Student: A phenylalanine on a strand of deoxycytidylate deaminase lies amid the site our 65-residue minibinder is modelled to cover.

The target sequence is: MTELKRDQAWWDRHFLGVAKAVANASKDPSTKIGAIIVRPDRSEVSQGYNGFPKGIADTAERLNDRDQKLELVIHGEENALLKAHENVSGCTMYVWPLFSCAKCALKIIQSGITRVVSPPATQERWKASYEKAMALYDEAGVAYTFIEGEI

The starting binder is: QELNIGEDPDVRAMISAIYKKHRFDFSDRQAFHLNIYKLMDQYGDRLSPEQILNEAARRVLAARQ

The two are predicted to dock like this:
Amino acid sequence: MTELKRDQAWWDRHFLGVAKAVANASKDPSTKIGAIIVRPDRSEVSQGYNGFPKGIADTAERLNDRDQKLELVIHGEENALLKAHENVSGCTMYVWPLFSCAKCALKIIQSGITRVVSPPATQERWKASYEKAMALYDEAGVAYTFIEGEI
Amino acid sequence: QELNIGEDPDVRAMISAIYKKHRFDFSDRQAFHLNIYKLMDQYGDRLSPEQILNEAARRVLAARQ
């Protein structure tokens, strides 16, 4: 009898694919972000995509006005954390298609998440924020890994 | 032994040491992890975690040239 085994790479690709699917629910006209929090035993804790909070109307005016949108939007990572409703210490967060901004990195660190996985983050306009997030993760001992975005 | 980046403290320590030894910036670290996954796909359990990490680092350094 041959045992089927899936290594960390297989699971990371699998769950990053779930985060991509979660992103599709976002109504953001520019960037759709999905996140999922997963326990060490590969069970799911929660999902989140970027959007306005429940009870705040998703009008076209708000979504298509950058300033209003940015004032109202909750990031996918933040929504995943807010929806967890349990202690996430030791969990992994998967984020599609971007790496962490510095503000989300602080919240992820405070939550006790120990590993973050995303596709490579090459957008020049966000490079400084990604580098700050990386430095924060290094200081806090949060692991971060990158996996090719072909899912 | 399977490579386990987030939960294995020895693996985390080796990765941190590689970052410091070679002064990997954000771009280098992204390439490093992409190579780790390629090596896991190619070799699986036939290489130790240390061997995978060292070879991934070697590939990043070679690409700088």

How do they meet?

Tutor: None of these binders has been made or assayed, so structures and outcomes alike are predictions. The binder's second helix lies along the target strand carrying that residue, Phe146, and reaches the neighbouring loops and helices.

Student: Binder Gln30, in that helix, rests against target Pro120, Ala121 and Phe146 and hydrogen-bonds to the Ala121 backbone. Is predicted binding preserved, improved or reduced following Gln30Phe?

Tutor: Greatly reduced, and no reliable bound arrangement emerges. Phenylalanine cannot make that hydrogen bond, and its ring may crowd the target loop.

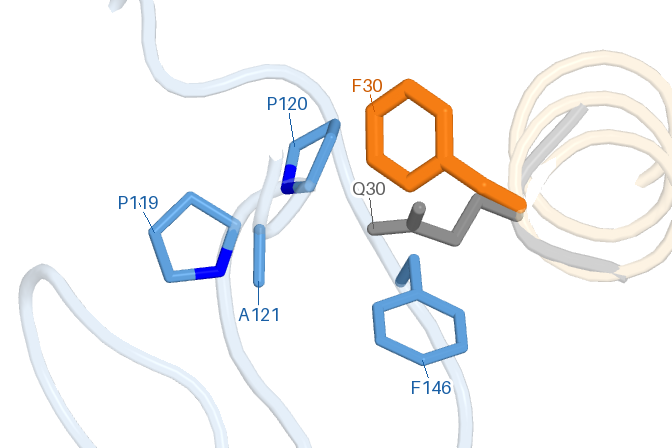
Gln30Phe laid onto the earlier pose, with the old side chain gray, the new one orange, and target Pro120, Ala121 and Phe146 blue. Each close-up shows one of several predicted models, with close polar atoms joined by dashes; the text follows the consensus of the predictions, so the two can differ.

Student: Binder Tyr19, in the first helix, only grazes target Tyr144. Is the Tyr19Val variant expected to bind less well than the starting design?

Tutor: Yes, far less well, with no dependable placement. So light a contact doesn't explain this, though short, branched valine may support the helix poorly.

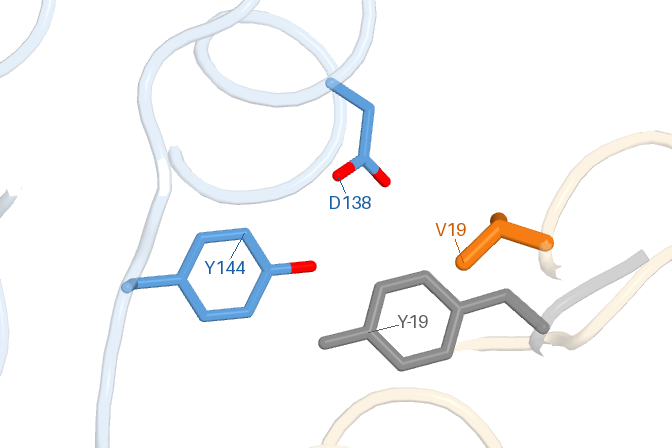
Tyr19Val beside target Asp138 and Tyr144.

Student: Binder Ile5, in the opening loop, touches target Thr145 and makes a backbone hydrogen bond to Gln8. Binder Tyr37, in the second helix, lies against target Ala9, Phe146 and Ile147 and hydrogen-bonds to Asp12 and Thr145. Does the variant with Ile5His and Tyr37Met lose predicted affinity?

Tutor: Yes, a great deal, and the complex becomes uncertain. Methionine lacks the ring and hydroxyl that bridge a target helix and strand, but either substitution could be responsible.

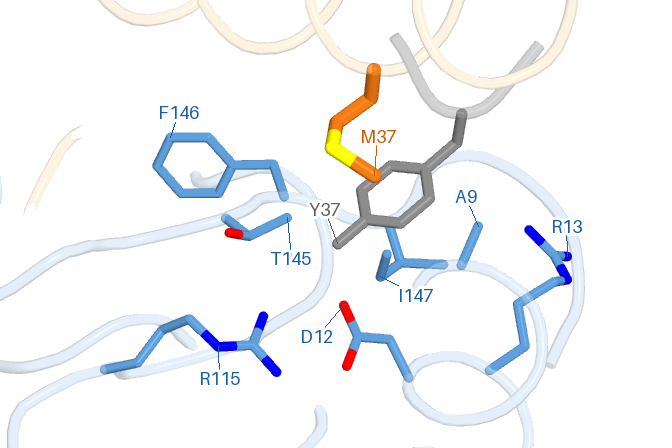
Tyr37Met among target Ala9, Asp12, Thr145, Phe146 and Ile147.

Student: Glu7, in the binder's opening loop, brushes target Pro40. Does Glu7Arg weaken the modelled interaction?

Tutor: Yes, it does. Arg7 settles against target Thr114 and the binder shifts. Some contacts form elsewhere, but binder Ile5 lets go of target Gln8 and Thr145. The longer, oppositely charged side chain may pull the loop out of place.

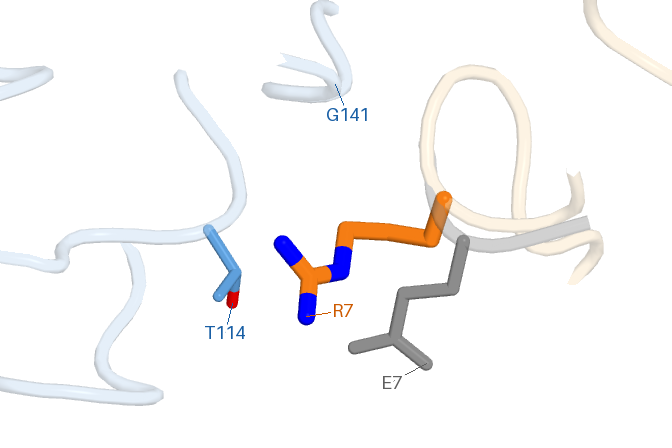
Glu7Arg near target Thr114 and Gly141, with the old binder laid onto the new pose.

Student: Binder Leu34, in the second helix, nestles against target Pro120, Ile147 and Glu148. Does predicted binding survive Leu34Phe intact?

Tutor: No, it weakens sharply, leaving no trustworthy pose. Both residues are hydrophobic, so the ring's size or shape is the likely problem.

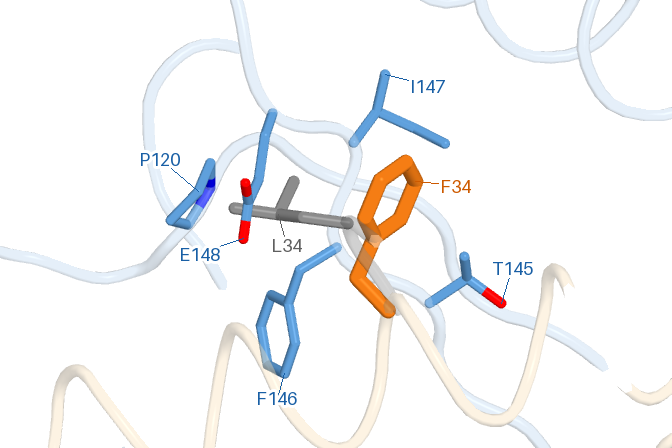
Leu34Phe beside target Pro120, Ile147 and Glu148.

Student: Back in the loop, binder Ile5 holds target Gln8 and Thr145, while binder Glu7 skims target Pro40. With Ile5Lys and Glu7Asp, is the variant predicted to be tighter or looser than the start?

Tutor: Looser. Neither new residue keeps a lasting contact. Binder Asn4 gains a backbone hydrogen bond to target Arg115, but binder Phe26 leaves target Phe99 and Phe146. Losing isoleucine's packing may matter, though this pair alone cannot show it.

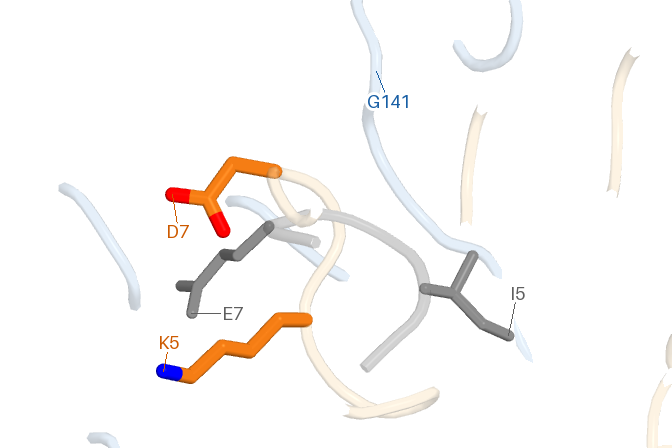
Ile5Lys and Glu7Asp near target Gly141, with the old binder laid onto the new pose.

Student: And Glu7Asp alone, shortening the side chain near target Pro40? Is computed binding preserved, improved or reduced?

Tutor: Preserved, with Asp7 making no stable contact. That points to Ile5Lys as the likely cause of the pair's loss. The starting sequence remains the best design so far.

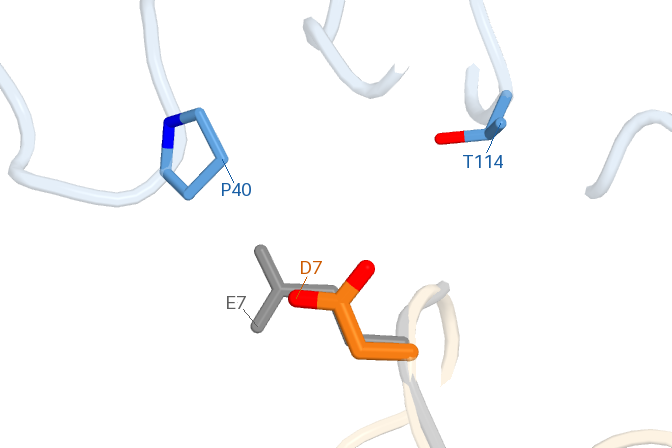
Glu7Asp near target Pro40 and Thr114.

Student: Gln30Leu replaces the binder amide that bonds to the backbone of target Ala121. Is this variant expected to bind less well?

Tutor: Yes, much less well, and its position is unresolved. Leucine is close to glutamine in size, which suggests that bulk alone is not the issue and the hydrogen bond matters.

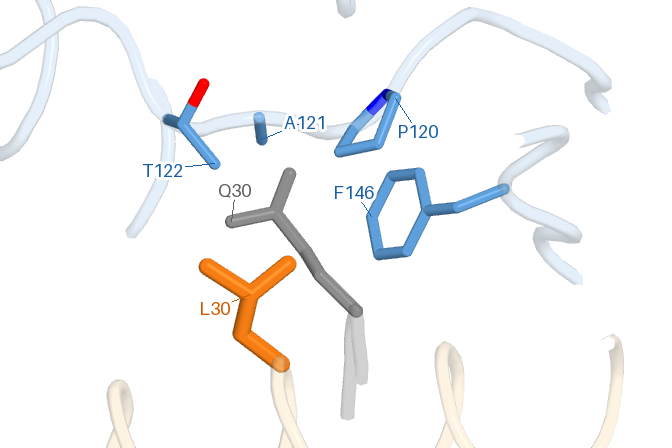
Gln30Leu beside target Pro120, Ala121 and Phe146.

Student: Gln30Tyr changes that same partner of target Ala121. Does the variant lose predicted affinity?

Tutor: Yes, though less than with phenylalanine or leucine. Tyr30 still lies against target Pro120, Ala121 and Phe146, but the backbone hydrogen bond is gone. All three replacements give up the amide, the likely common cost.

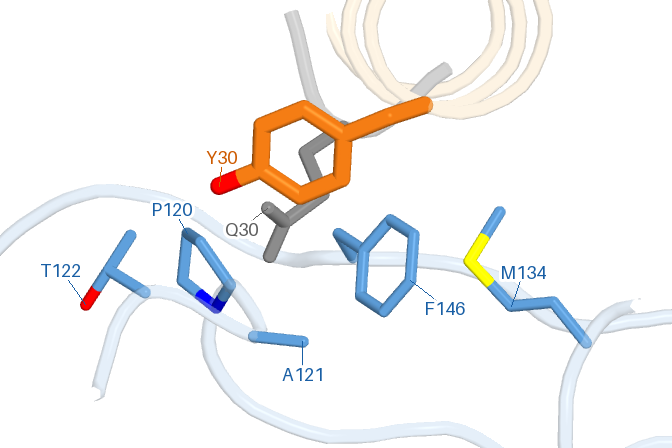
Gln30Tyr among target Pro120, Ala121, Met134 and Phe146.

Student: Binder Ser16, in the first helix, has no regular partner. Binder His33, in the second, touches target Thr145 and Phe146 and hydrogen-bonds to the Tyr144 backbone. Do Ser16Gln and His33Phe together weaken the modelled interaction?

Tutor: No, it tightens, and both are carried forward. Gln16 hydrogen-bonds to target Asp138, while Phe33 gives up the backbone bond and lies along target Tyr144, Thr145 and Phe146. Longer polar reach and a more hydrophobic ring could each help, but their effects aren't separated.

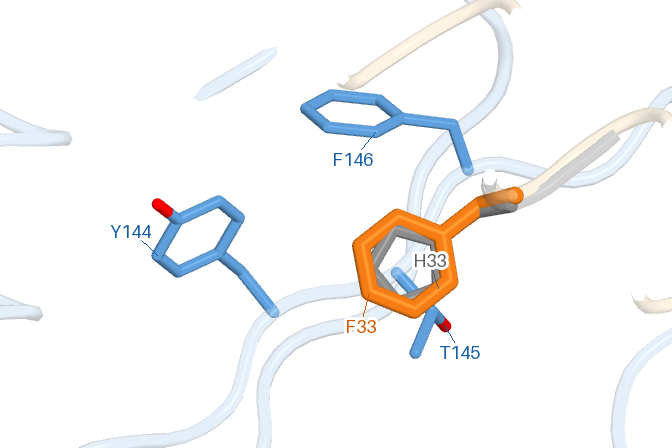
His33Phe against target Tyr144, Thr145 and Phe146.

Student: Arg23, in the loop between binder helices, makes no persistent target contact. Does predicted binding survive Arg23Lys intact?

Tutor: Yes, essentially intact. Lysine also stays clear of the target and keeps the positive charge, which probably explains it. The substitution is not kept.

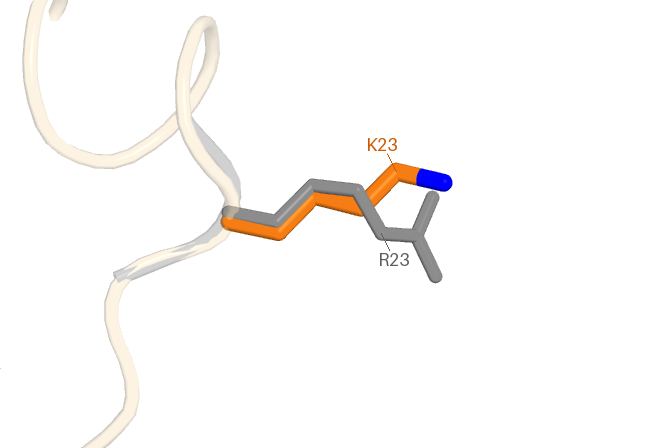
Arg23Lys, with no target residue close enough to draw.

Student: Binder Asp41, in the second helix, forms a salt bridge with target Arg13. Relative to the best design so far, is Asp41Tyr predicted to be tighter or looser?

Tutor: Far looser, with no convincing complex. A bulky neutral ring cannot supply the negative charge, so the salt bridge probably secures this end of the helix.

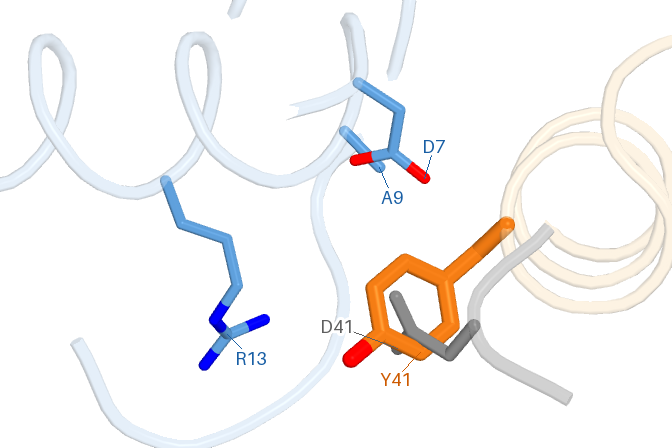
Asp41Tyr near target Asp7, Ala9 and Arg13.

Student: Glu2, near the binder's amino terminus, lightly meets target Asp7 and Gln8. Is computed binding preserved, improved or reduced following Glu2Asp?

Tutor: Reduced. Asp2 only brushes target Lys5, and such faint contacts don't account for the decline.

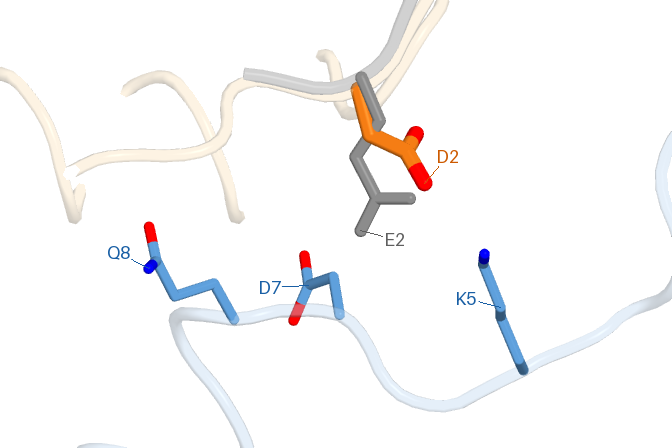
Glu2Asp near target Lys5, Asp7 and Gln8.

Student: Binder Arg12, in the first helix, now rests on target Gly141. Is the Arg12Trp variant expected to bind less well than the best design so far?

Tutor: No, it is predicted to bind better, and it is kept. Trp12 covers target Ala143 and Tyr144, where its broad ring plausibly buries more of the strand. Binder Glu7 also gains a salt bridge with target Arg42, though some packing against target Ala9 and Asp12 is lost.

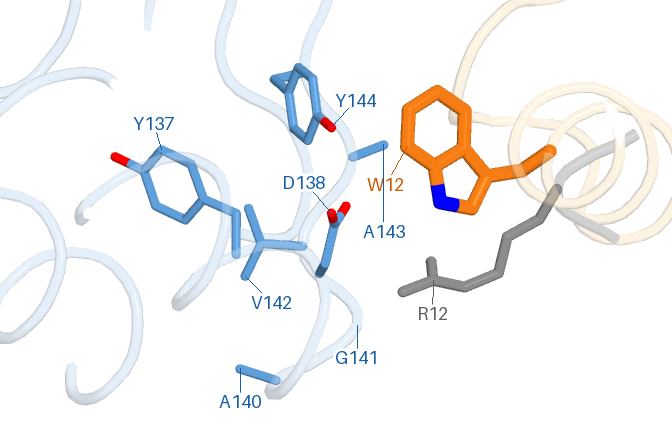
Arg12Trp beside target Gly141, Ala143 and Tyr144.

Student: Binder Arg29, in the second helix, leans on target Met134, pairs with Asp138 and hydrogen-bonds to Tyr144. Does the Arg29Lys variant lose predicted affinity?

Tutor: Yes, it does. Lys29 keeps the packing and salt bridge but not the bond to target Tyr144. Charge alone seems insufficient, perhaps because arginine's wide guanidinium group can serve both polar partners at once.

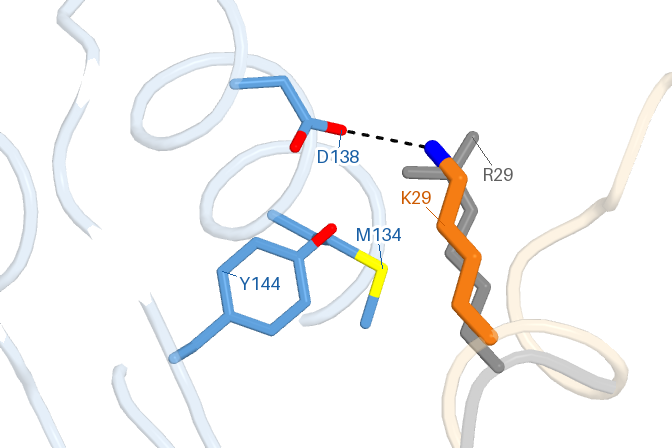
Arg29Lys with target Met134, Asp138 and Tyr144.

Student: Binder Tyr19 now touches target Asp138 and hydrogen-bonds to both it and Tyr144. Does Tyr19Phe weaken the modelled interaction?

Tutor: No, it tightens, giving a new best design so far. Phe19 sits against target Tyr144, and binder Gln16 regains its intermittent bond to target Asp138. Binder Asn4 and Glu7 engage target Gln8, although binder Tyr37 loses its bond to target Asp12 and some strand packing. Given the valine result, the ring seems to matter more than the hydroxyl.

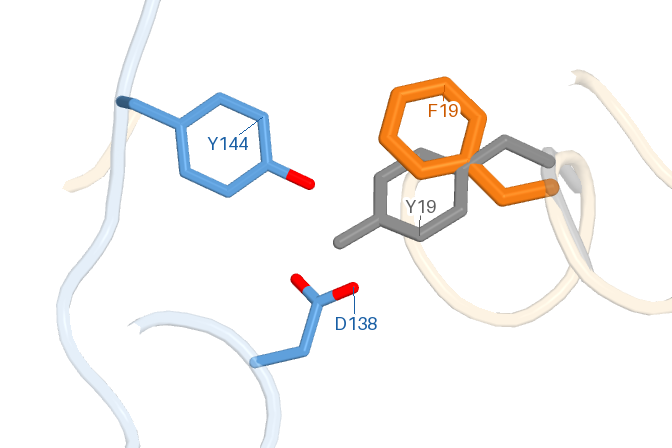
Tyr19Phe beside target Asp138 and Tyr144.

Student: Binder Glu7 now bonds to target Gln8 and pairs with Arg42, while binder Phe19 meets target Tyr144. Does predicted binding survive Glu7Gln with Phe19Ile intact?

Tutor: No, it weakens greatly. Gln7 keeps the bond to target Gln8 and touches Arg115, but the salt bridge disappears, and Ile19 has no lasting target contact. The missing charge, the missing ring or both could be responsible.

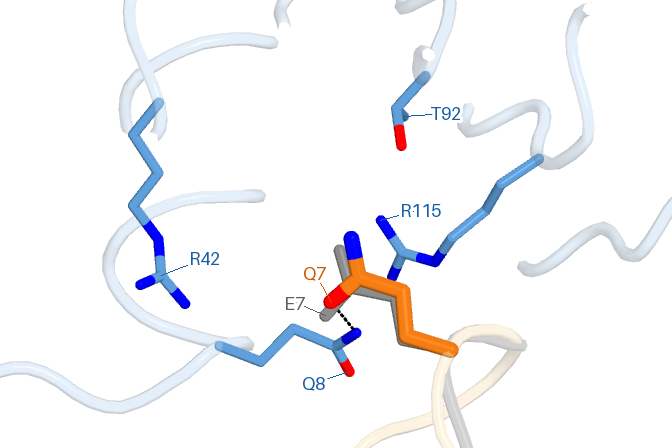
Glu7Gln among target Gln8, Arg42, Thr92 and Arg115.

Student: Which design comes out best overall?

Tutor: The one carrying Arg12Trp, Ser16Gln, Tyr19Phe and His33Phe, which is predicted to bind far better than the start, with a confidently modelled interface.

Its sequence is: QELNIGEDPDVWAMIQAIFKKHRFDFSDRQAFFLNIYKLMDQYGDRLSPEQILNEAARRVLAARQ

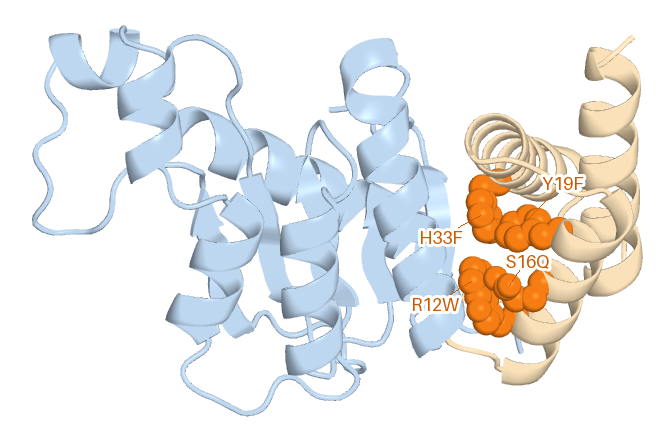
The whole final complex, with the target pale blue, the binder pale orange, and side chains that differ from the start as orange spheres.

Student: So what does this target want from a binder?

Tutor: The predictions favor hydrophobic cover along the target stretch from Ala143 to Ile147, supplied by binder Trp12, Phe19, Phe33 and Leu34. Binder Phe26 fills the neighbouring patch around target Tyr130, Met134 and Phe146, though it is never varied.

Around that core, they favor specific polar partners: binder Gln30 for the target's Ala121 backbone, Arg29 for its Asp138 and Tyr144, and Asp41 for its Arg13. Binder Glu7 and Gln16 add links to target Arg42 and Asp138, respectively, while binder Ile5 and Tyr37 hold the region around target Gln8 and Ala9. The evidence for Ile5, Gln16, Phe33 and Tyr37 comes only from paired substitutions.

In the binder, they argue against replacing the amide at 30 with leucine or a ring, putting phenylalanine at 34, or trading the acid at 41 for tyrosine. They also disfavor lysine at 29, arginine at 7, aspartate at 2, and valine, or possibly isoleucine, in place of the ring at 19.